# Substitutions in an antibody Fv against a Pseudomonas DUF4124 protein

The target was a DUF4124 domain-containing protein from Pseudomonas: MRHWWLLLILLPLLATAEIYRWTDAKGTLHYGERPPAGAQKVDVRPQVIERDAATQAREERTERFFGARREEQAKTAVEAQQKQSSRNERCRALRSNLGTLNSGRKLYYRDDKGERVFYSDEQLSTARRKIDARLAADCA

The starting heavy (HC) and light (LC) chains, each numbered sequentially, were: VH: EVQLVESGGGLVKPGGSLKLSCAASGFFSVFYSLSWVRQTPEKRLELVAHILLLNDKAYYPDTVKGRFTISRDNAKNTLYLQMSSLKSEDTAMYYCTRSDQGNLLFDYWGQGTTLTVSS VL: DIVMTQSHKFMSTSVGDRVSITCKASQDIDNEVAWYQQRPGQSPKLLIYSAFSRATGVPDRFTGSGSGTDFTFTISSVQAEDLAVYYCQQLLTSLSTFGGGTKLEIK

This is the structural model for those sequences.
């Protein structure tokens, strides 16, 4: 439904504005739509400047070129910001995990009978080394 | 953000094999666990495999033990479910899930991939 | 294995009503229960853990209670978007199990 409406956007709604001319107490000439009493109406039609076809074509090509460039630059900037934000979030998570490993808390999981099984010092040391390697590779 | 994306589902004949994949992104931790949870056509939820990321210890219910193998590739952040000797009862939507290793609280779920086991 | 039983497969209610869904564990699981919501065409979503704690972003109309073997999930004022299947889950063991689900229908 709204698509056929878009085909009409090139037709400006040209309204003839009534412009008045008046002289103030200092003798200064004014033009405006809201005159003081006694102002003289000036018949001013909106000036529709008809550009030749070559001028319109050049202006349209220039606008399309810079519009496409602006859009591509905005897309590239958004992608770069998203990649940086994702990396920062991952690096924050890695540092938090390392803090947990260094906290001195005993870490465990539950087995299939519900019993706590604590990780060995070797397992925790291996996990710490893996996190350190990831931090060095991705977050230096 | 955390994302889990399953793939590899399809139609398989009884006795056949299939390997599911789950691409995981947006997190790294040895304190999480990853799981495969399936939903049957009757809408029942069943854990079918669970792996602890810190030590790669895996758990399977008796219904799939010996037939299913959960594994992971740390370099690719990818979880796998290798399924063999498939039965019609294995027909389900298979979800990849994440939980804290201190519990089996599934705080993130993928969109699922469908396995149909049919003649 | 720990069996989680949701005695009602279906429940019918109206917008604004209070509704409670029950879940029984086959053994004492303390407070190691979670509740999930699955709307049509969606993956399950965690609502409640540790019997009574709401997950982040979950509206306060969703509450949980109970300990031991008997657990209750309550919606204090049902909304139209609460049309879903609700599942309980025991978290006590590494072979965690789910209840059979309760489908909440909105009149």
């Amino acid at each position: 439904m709204r698509h056929w409406w878009l085909l009409l956007i090139l037709l400006p709604l040209l309204a003839t504005a009534e412009i008045y001319r008046w002289t103030d107490a200092k003798g200064t000439l004014h033009y405006g739509e809201r005159p003081p009493a006694g102002a003289q109406k000036v018949d001013v039609r909106p000036q529709v400047i008809e550009r030749d076809a070559a001028t319109q074509a050049r202006e349209e090509r220039t606008e399309r070129f810079f519009g496409a460039r602006r859009e591509e630059q905005a897309k590239t900037a958004v992608e770069a910001q998203q990649k940086q934000s994702s990396r920062n979030e991952r690096c924050r998570a890695l540092r938090s995990n390392l803090g947990t490993l260094n906290s001195g808390r005993k870490l465990y999981y539950r087995d299939d009978k519900g019993e706590r099984v604590f990780y060995s010092d070797e397992q925790l040391s291996t996990a710490r080394r893996k996190i350190d390697a990831r931090l060095a590779a991705d977050c230096a | 953000e955390v994302q889990l994306v399953e793939s590899g589902g399809g139609l398989v004949k009884p006795g056949g094999s299939l390997k599911l994949s789950c691409a995981a992104s947006g997190f790294f931790s040895v304190f999480y666990s990853l799981s495969w949870v399936r939903q049957t056509p009757e809408k029942r939820l069943e854990l079918v495999a669970h792996i602890l990321l810190l030590n790669d210890k895996a758990y399977y219910p008796d219904t799939v033990k010996g037939r299913f193998t959960i594994s992971r590739d740390n370099a690719k952040n990818t979880l796998y479910l290798q399924m063999s000797s498939l039965k019609s009862e294995d027909t389900a939507m298979y979800y990849c899930t994440r939980s804290d290793q201190g519990n089996l609280l599934f705080d993130y779920w993928g969109q699922g991939t469908t396995l149909t086991v049919s003649s | 294995d720990i069996v989680m039983t949701q005695s009602h497969k279906f429940m019918s209610t109206s917008v604004g009503d209070r509704v409670s869904i029950t879940c029984k564990a086959s053994q004492d699981i303390d407070n190691e229960v979670a509740w999930y919501q699955q709307r049509p065409g969606q993956s399950p979503k965690l609502l409640i853990y540790s019997a009574f704690s709401r997950a982040t972003g979950v509206p306060d109309r969703f509450t949980g209670s109970g300990s031991g073997t008997d657990f209750t999930f309550t919606i204090s004022s049902v909304q139209a978007e609460d049309l879903a299947v609700y599942y309980c889950q025991q978290l006590l063991t590494s072979l965690s199990t789910f209840g059979g689900g309760t489908k909440l229908e909105i009149k």

All structures were computed, and every effect came from comparing predicted interfaces rather than from measurement.

## HC F31D

HC Phe31 lay against target Asn97, Thr100, Leu101 and Leu107. With aspartate there, predicted binding fell sharply. No reliable pose emerged; a short, charged side chain probably suited this partly hydrophobic patch poorly.

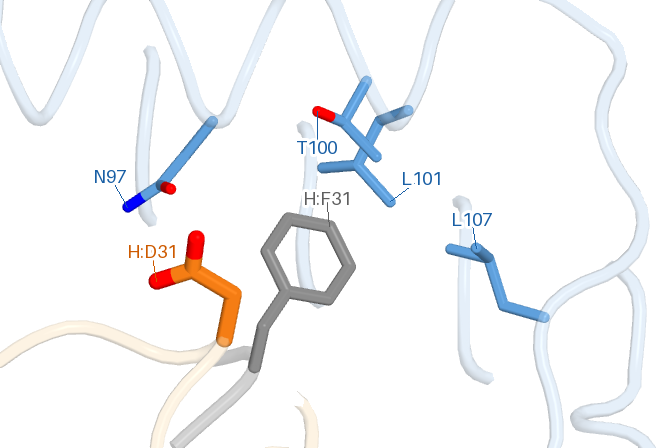
HC F31D overlaid on the earlier pose, with the old side chain gray, the new orange, and target Asn97, Thr100, Leu101 and Leu107 blue. Dashes in these pictures mark polar contacts in a single prediction; the discussion ignores those that don't recur across predictions.

## HC V30I and LC E32F

HC Val30 touched target Ile131, while LC Glu32 grazed target Arg110. Predicted binding improved, making this mutant the best design so far. Ile30 also reached target Asn97 and Leu101, although HC Phe28 lost its backbone hydrogen bond to Asn97. Phe32 still only grazed Arg110, suggesting that isoleucine's extra carbon mattered more, but neither substitution was tested alone.

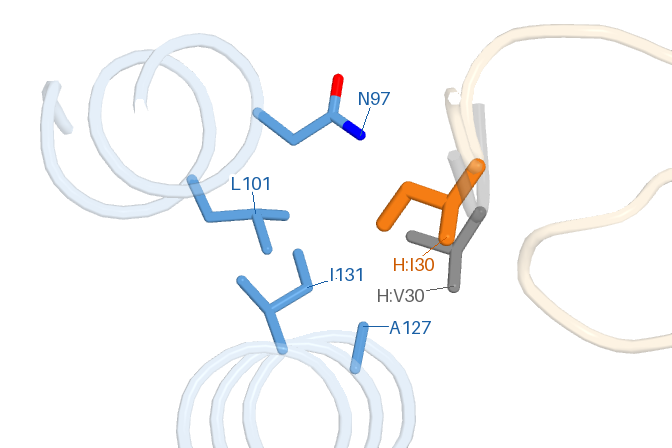
HC V30I beside target Asn97, Leu101, Ala127 and Ile131.

## HC F31L

Leucine replaced the ring spanning target Asn97, Thr100, Leu101 and Leu107. The mutant was predicted to perform worse than the best design so far. Leu31 missed Leu107, and HC Ser29 lost its hydrogen bond to Asn97. Hydrophobicity without the ring's reach was apparently insufficient.

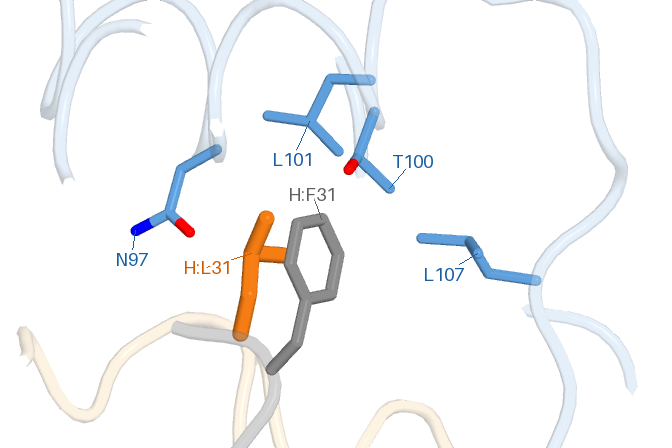
HC F31L with target Asn97, Thr100, Leu101 and Leu107.

## HC L52N and LC S94A

HC Leu52 rested on target Tyr109, and LC Ser94 hydrogen-bonded to the backbone of target Asp111 and Asp112. Together, the substitutions made a poorer predicted binder. The pose shifted, with Asn52 bonding to target Asn97 and Ala94 skimming target Glu89. This rearrangement obscured each substitution's role.

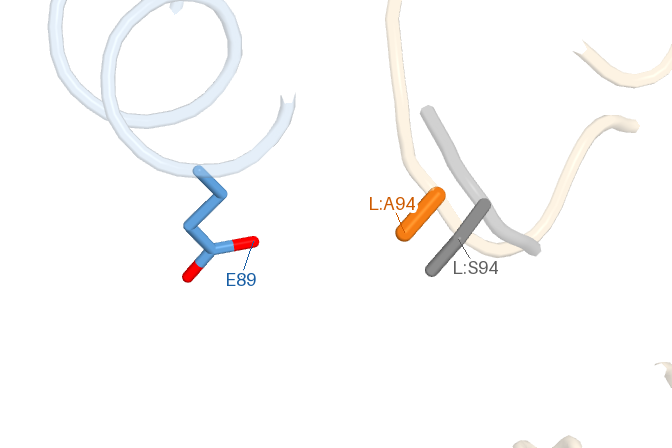
LC S94A near target Glu89, with the old binder overlaid on the new pose.

## HC F31R/N55S

HC Phe31 covered the patch around target Leu101, and HC Asn55 touched target Tyr119. In this mutant, predicted recognition was far poorer. No dependable pose was found. Charge at position 31 was again a plausible cause, though Ser55 may have contributed.

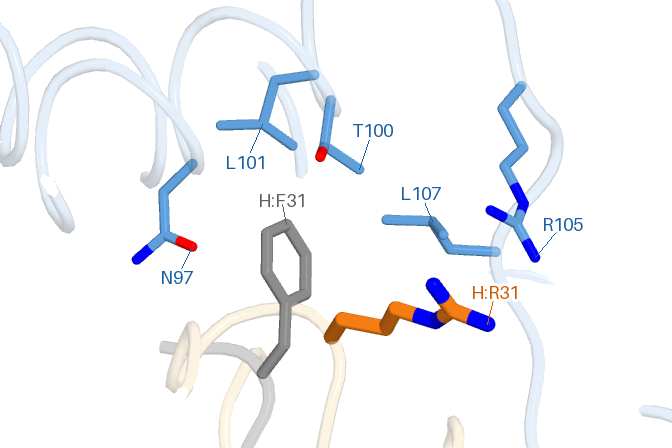
HC F31R with target Asn97, Leu101, Arg105 and Leu107.

## HC I30W

HC Ile30 nestled against target Asn97, Leu101 and Ile131. With tryptophan, predicted binding went down. Trp30 met target Lys130 and Ile131, while HC Phe31 lost target Leu107 and HC Ser29 its bond to Asn97. The indole seemed too bulky to preserve its neighbors' fit.

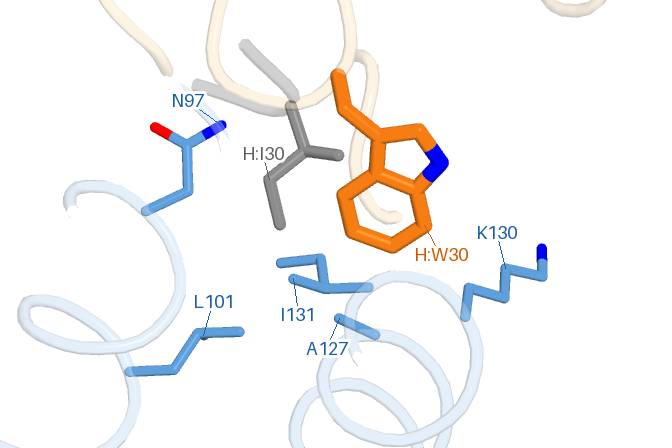
HC I30W among target Asn97, Leu101, Lys130 and Ile131.

## HC Y59H/Q101I

HC Tyr59 contacted target Tyr109, Asp111 and Asp112; HC Gln101 bonded to the backbone of target Tyr108 and touched target Tyr119. For this mutant, predicted binding deteriorated greatly. Without a trustworthy pose, the smaller ring and the missing amide both remained possible causes.

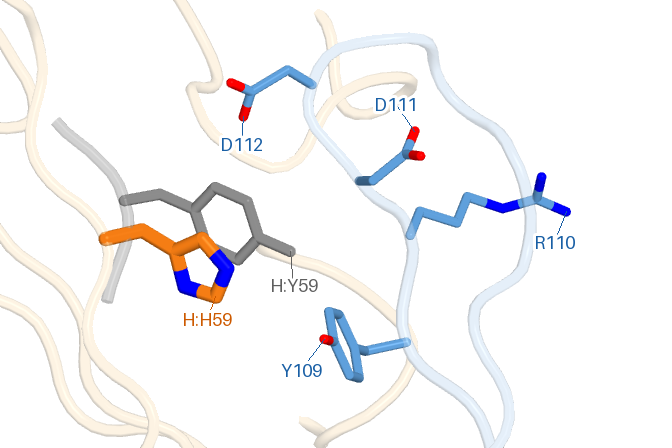
HC Y59H beside target Tyr109, Asp111 and Asp112.

## HC F28Y and LC T93S/S94A

HC Phe28 touched target Arg90, LC Thr93 lay along target Asp112 to Gly114, and LC Ser94 bonded to target Asp111 and Asp112. The mutant was predicted to outperform the best design so far, and replaced it.

Tyr28 kept Arg90, added target Glu89 and hydrogen-bonded to target Ser86. Ser93 bonded to the Asp112 backbone, perhaps compensating for the hydroxyl removed from position 94, while Ala94 retained the backbone bond to Asp111. LC Leu92 also gained target Arg110. No single substitution could be credited.

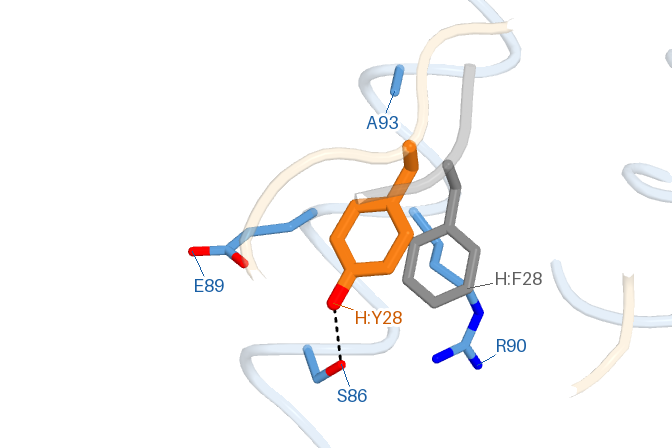
HC F28Y with target Ser86, Glu89 and Arg90.

## HC N55G and LC S93T

HC Asn55 touched target Tyr119, and LC Ser93 bonded to the backbone of target Asp112. These substitutions made a much poorer predicted binder than the best design so far. Gly55 had no lasting contact, and Thr93 touched target Asp112 and Gly114 without that bond. HC Tyr28 also lost target Ser86 and Glu89, so several losses probably combined.

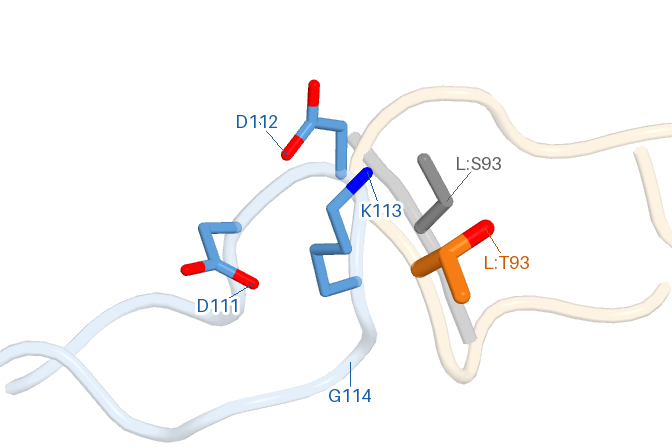
LC S93T beside target Asp111 to Gly114.

## HC Y59H and LC L95Y

HC Tyr59 spanned target Tyr109, Asp111 and Asp112, the last also touched by LC Leu95. Predicted recognition was poorer in this mutant. Tyr95 gained a hydrogen bond to Asp112, but LC Ser93 lost its own, and His59 only brushed Tyr109 and Asp112. The new bond apparently could not offset these losses.

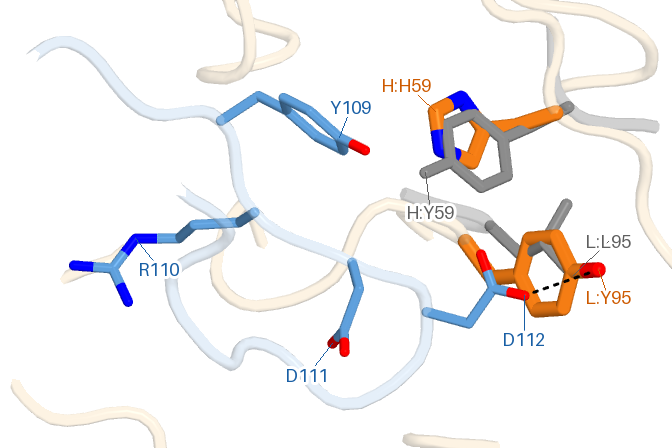
HC Y59H and LC L95Y around target Tyr109 to Asp112.

## HC Y28W/N55L and LC L92W

HC Tyr28 engaged target Ser86, Glu89 and Arg90; HC Asn55 touched target Tyr119, and LC Leu92 target Arg110. Predicted binding dropped steeply. Leu55 added target Tyr109 and Gln123, and Trp92 added target Gly114, but Trp28 made only glancing contacts. Losing tyrosine's hydrogen bond and fit may have outweighed the extra packing.

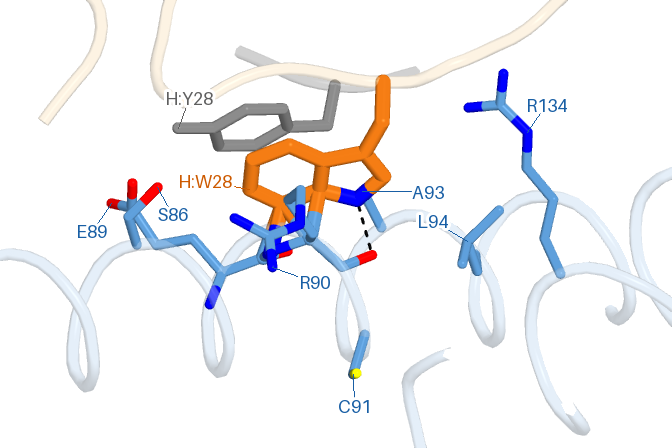
HC Y28W with target Ser86, Arg90, Ala93 and Arg134.

## HC D56I and LC L95E

HC Asp56 had no consistent partner, whereas LC Leu95 rested on target Asp112. For this mutant, predicted binding deteriorated severely. In a shifted pose, Ile56 reached target Tyr119 and Gln123, but Glu95 lay near Asp112. Repulsion between the carboxylates was a likely contributor.

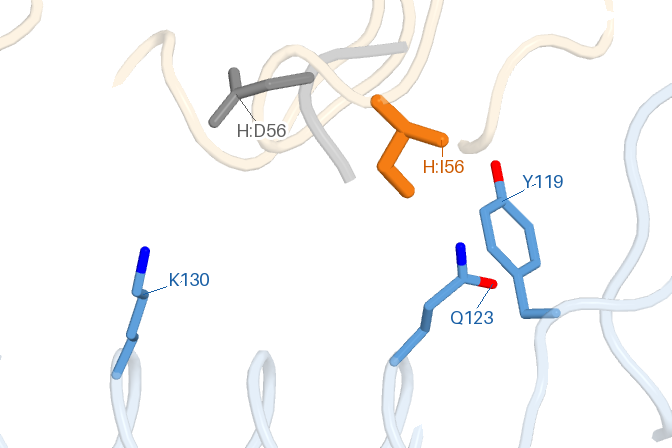
HC D56I near target Tyr119, Gln123 and Lys130.

## HC L54V and LC L92D/A94S

HC Leu54 touched target Tyr119 and Ala127, LC Leu92 met target Arg110, and LC Ala94 bonded to target Asp111. The mutant was predicted to perform far worse than the best design so far. No reliable pose explained why, though valine shortened a hydrophobic side chain and aspartate added negative charge near an acidic turn.

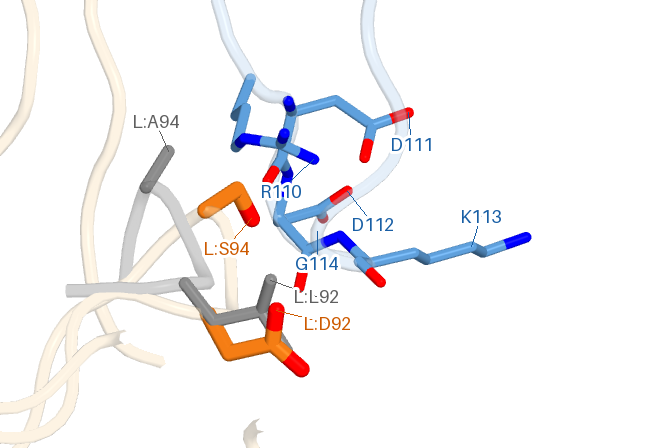
LC L92D/A94S overlaid on the earlier pose, beside target Arg110 to Gly114.

## HC F31I and LC S93D

HC Phe31 covered the patch including target Leu101 and Leu107; LC Ser93 bonded to target Asp112. The pair of substitutions made a much poorer predicted binder. The pose moved, Ile31 missed Leu107, and Asp93 touched Asp112 without the hydrogen bond. Shorter reach and like charges probably both hurt.

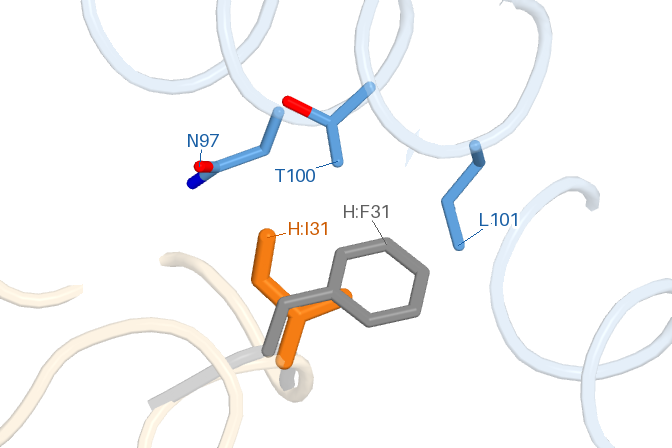
HC F31I with target Asn97, Thr100 and Leu101, the old binder overlaid on the new pose.

## HC Y28L/G102S and LC S93T

HC Tyr28 bonded to target Ser86 and LC Ser93 to target Asp112; HC Gly102 lacked a stable contact. In this mutant, predicted recognition was poorer. Leu28 moved to target Leu94 and Arg134, Thr93 merely touched Asp112, and Ser102 grazed target Tyr108. Lost hydrogen bonds, including two to target Asn97, plausibly explained the decline.

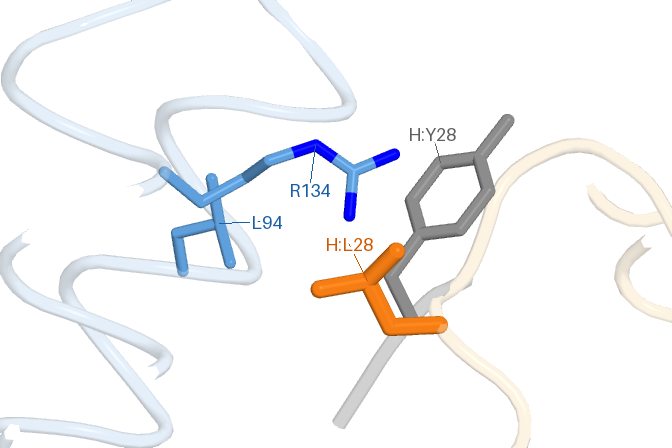
HC Y28L near target Leu94 and Arg134, the old binder overlaid on the new pose.

## HC G102T

HC Gly102 had no regular partner on the target. With threonine, predicted binding went up, and the substitution was kept. Thr102 packed against target Tyr108, and HC Lys57 gained target Tyr109. Threonine's methyl group probably supplied packing that serine had lacked.

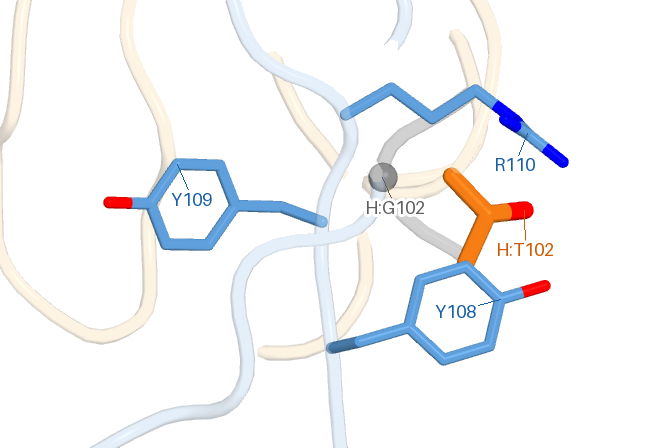
HC G102T beside target Tyr108, Tyr109 and Arg110.

## HC L52N/Q101S/F106M

HC Leu52 touched target Tyr109, HC Gln101 bonded to target Tyr119, and HC Phe106 made no persistent contact. Predicted binding remained about the same, and the mutant was not retained. Asn52 now bonded to Tyr119, Ser101 formed a backbone bond with target Arg110, and Met106 stayed unengaged. These gains apparently balanced losses at target Asn97, Tyr109 and Tyr119.

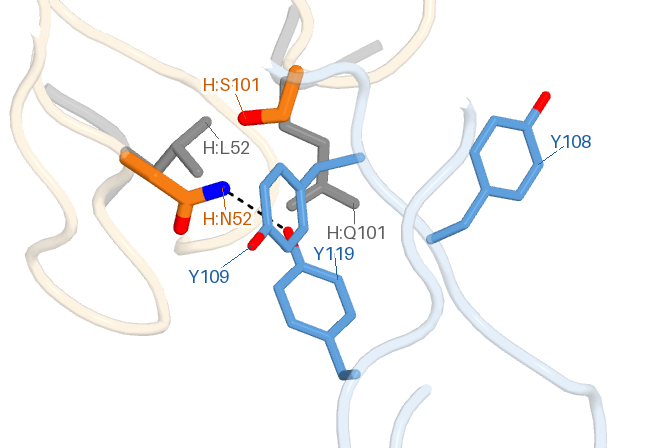
HC L52N/Q101S with target Tyr108, Tyr109 and Tyr119.

## HC F28Y/V30I/G102T and LC E32F/T93S/S94A

The best design overall carried these six substitutions. It was predicted to bind far better than the starting Fv, with moderate confidence in the modelled interface.

Its sequences were: VH: EVQLVESGGGLVKPGGSLKLSCAASGFYSIFYSLSWVRQTPEKRLELVAHILLLNDKAYYPDTVKGRFTISRDNAKNTLYLQMSSLKSEDTAMYYCTRSDQTNLLFDYWGQGTTLTVSS VL: DIVMTQSHKFMSTSVGDRVSITCKASQDIDNFVAWYQQRPGQSPKLLIYSAFSRATGVPDRFTGSGSGTDFTFTISSVQAEDLAVYYCQQLLSALSTFGGGTKLEIK

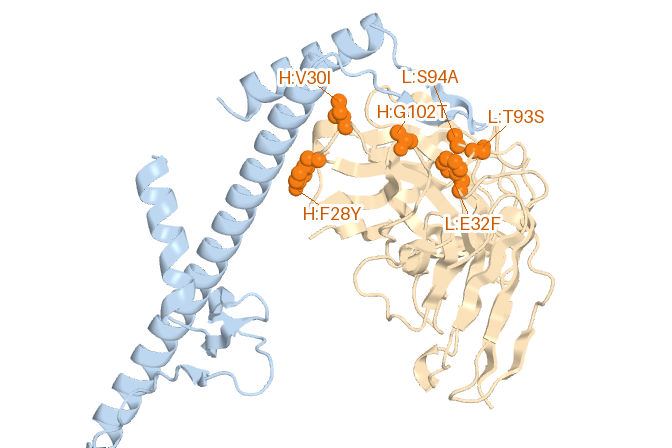
The final complex, with the target pale blue, the binder pale orange and substituted side chains as orange spheres.

## What the predictions favored

Along the target's helices, the predictions favored tyrosine at HC 28 to reach Ser86, serine at HC 29 to bond with Asn97, and medium-sized isoleucine at HC 30. The clearest preference was phenylalanine at HC 31, bridging target Leu101 and Leu107.

Around target Tyr108, Tyr109 and Tyr119, they favored threonine at HC 102 and, less certainly because the substitutions were combined, keeping HC Leu54, Asn55 and Tyr59. HC 52 and 101 tolerated a joint change to small polar residues. At the target's Asp111–Asp112 turn, the preferred partners were small LC Ser93 and Ala94, bonding to its backbone, flanked by LC Leu92 and Leu95.

The predictions argued against charged or aliphatic residues at HC 31, tryptophan at HC 28 or 30, and acidic residues facing that turn. Added contacts generally did not help when established packing and hydrogen bonds were lost in exchange.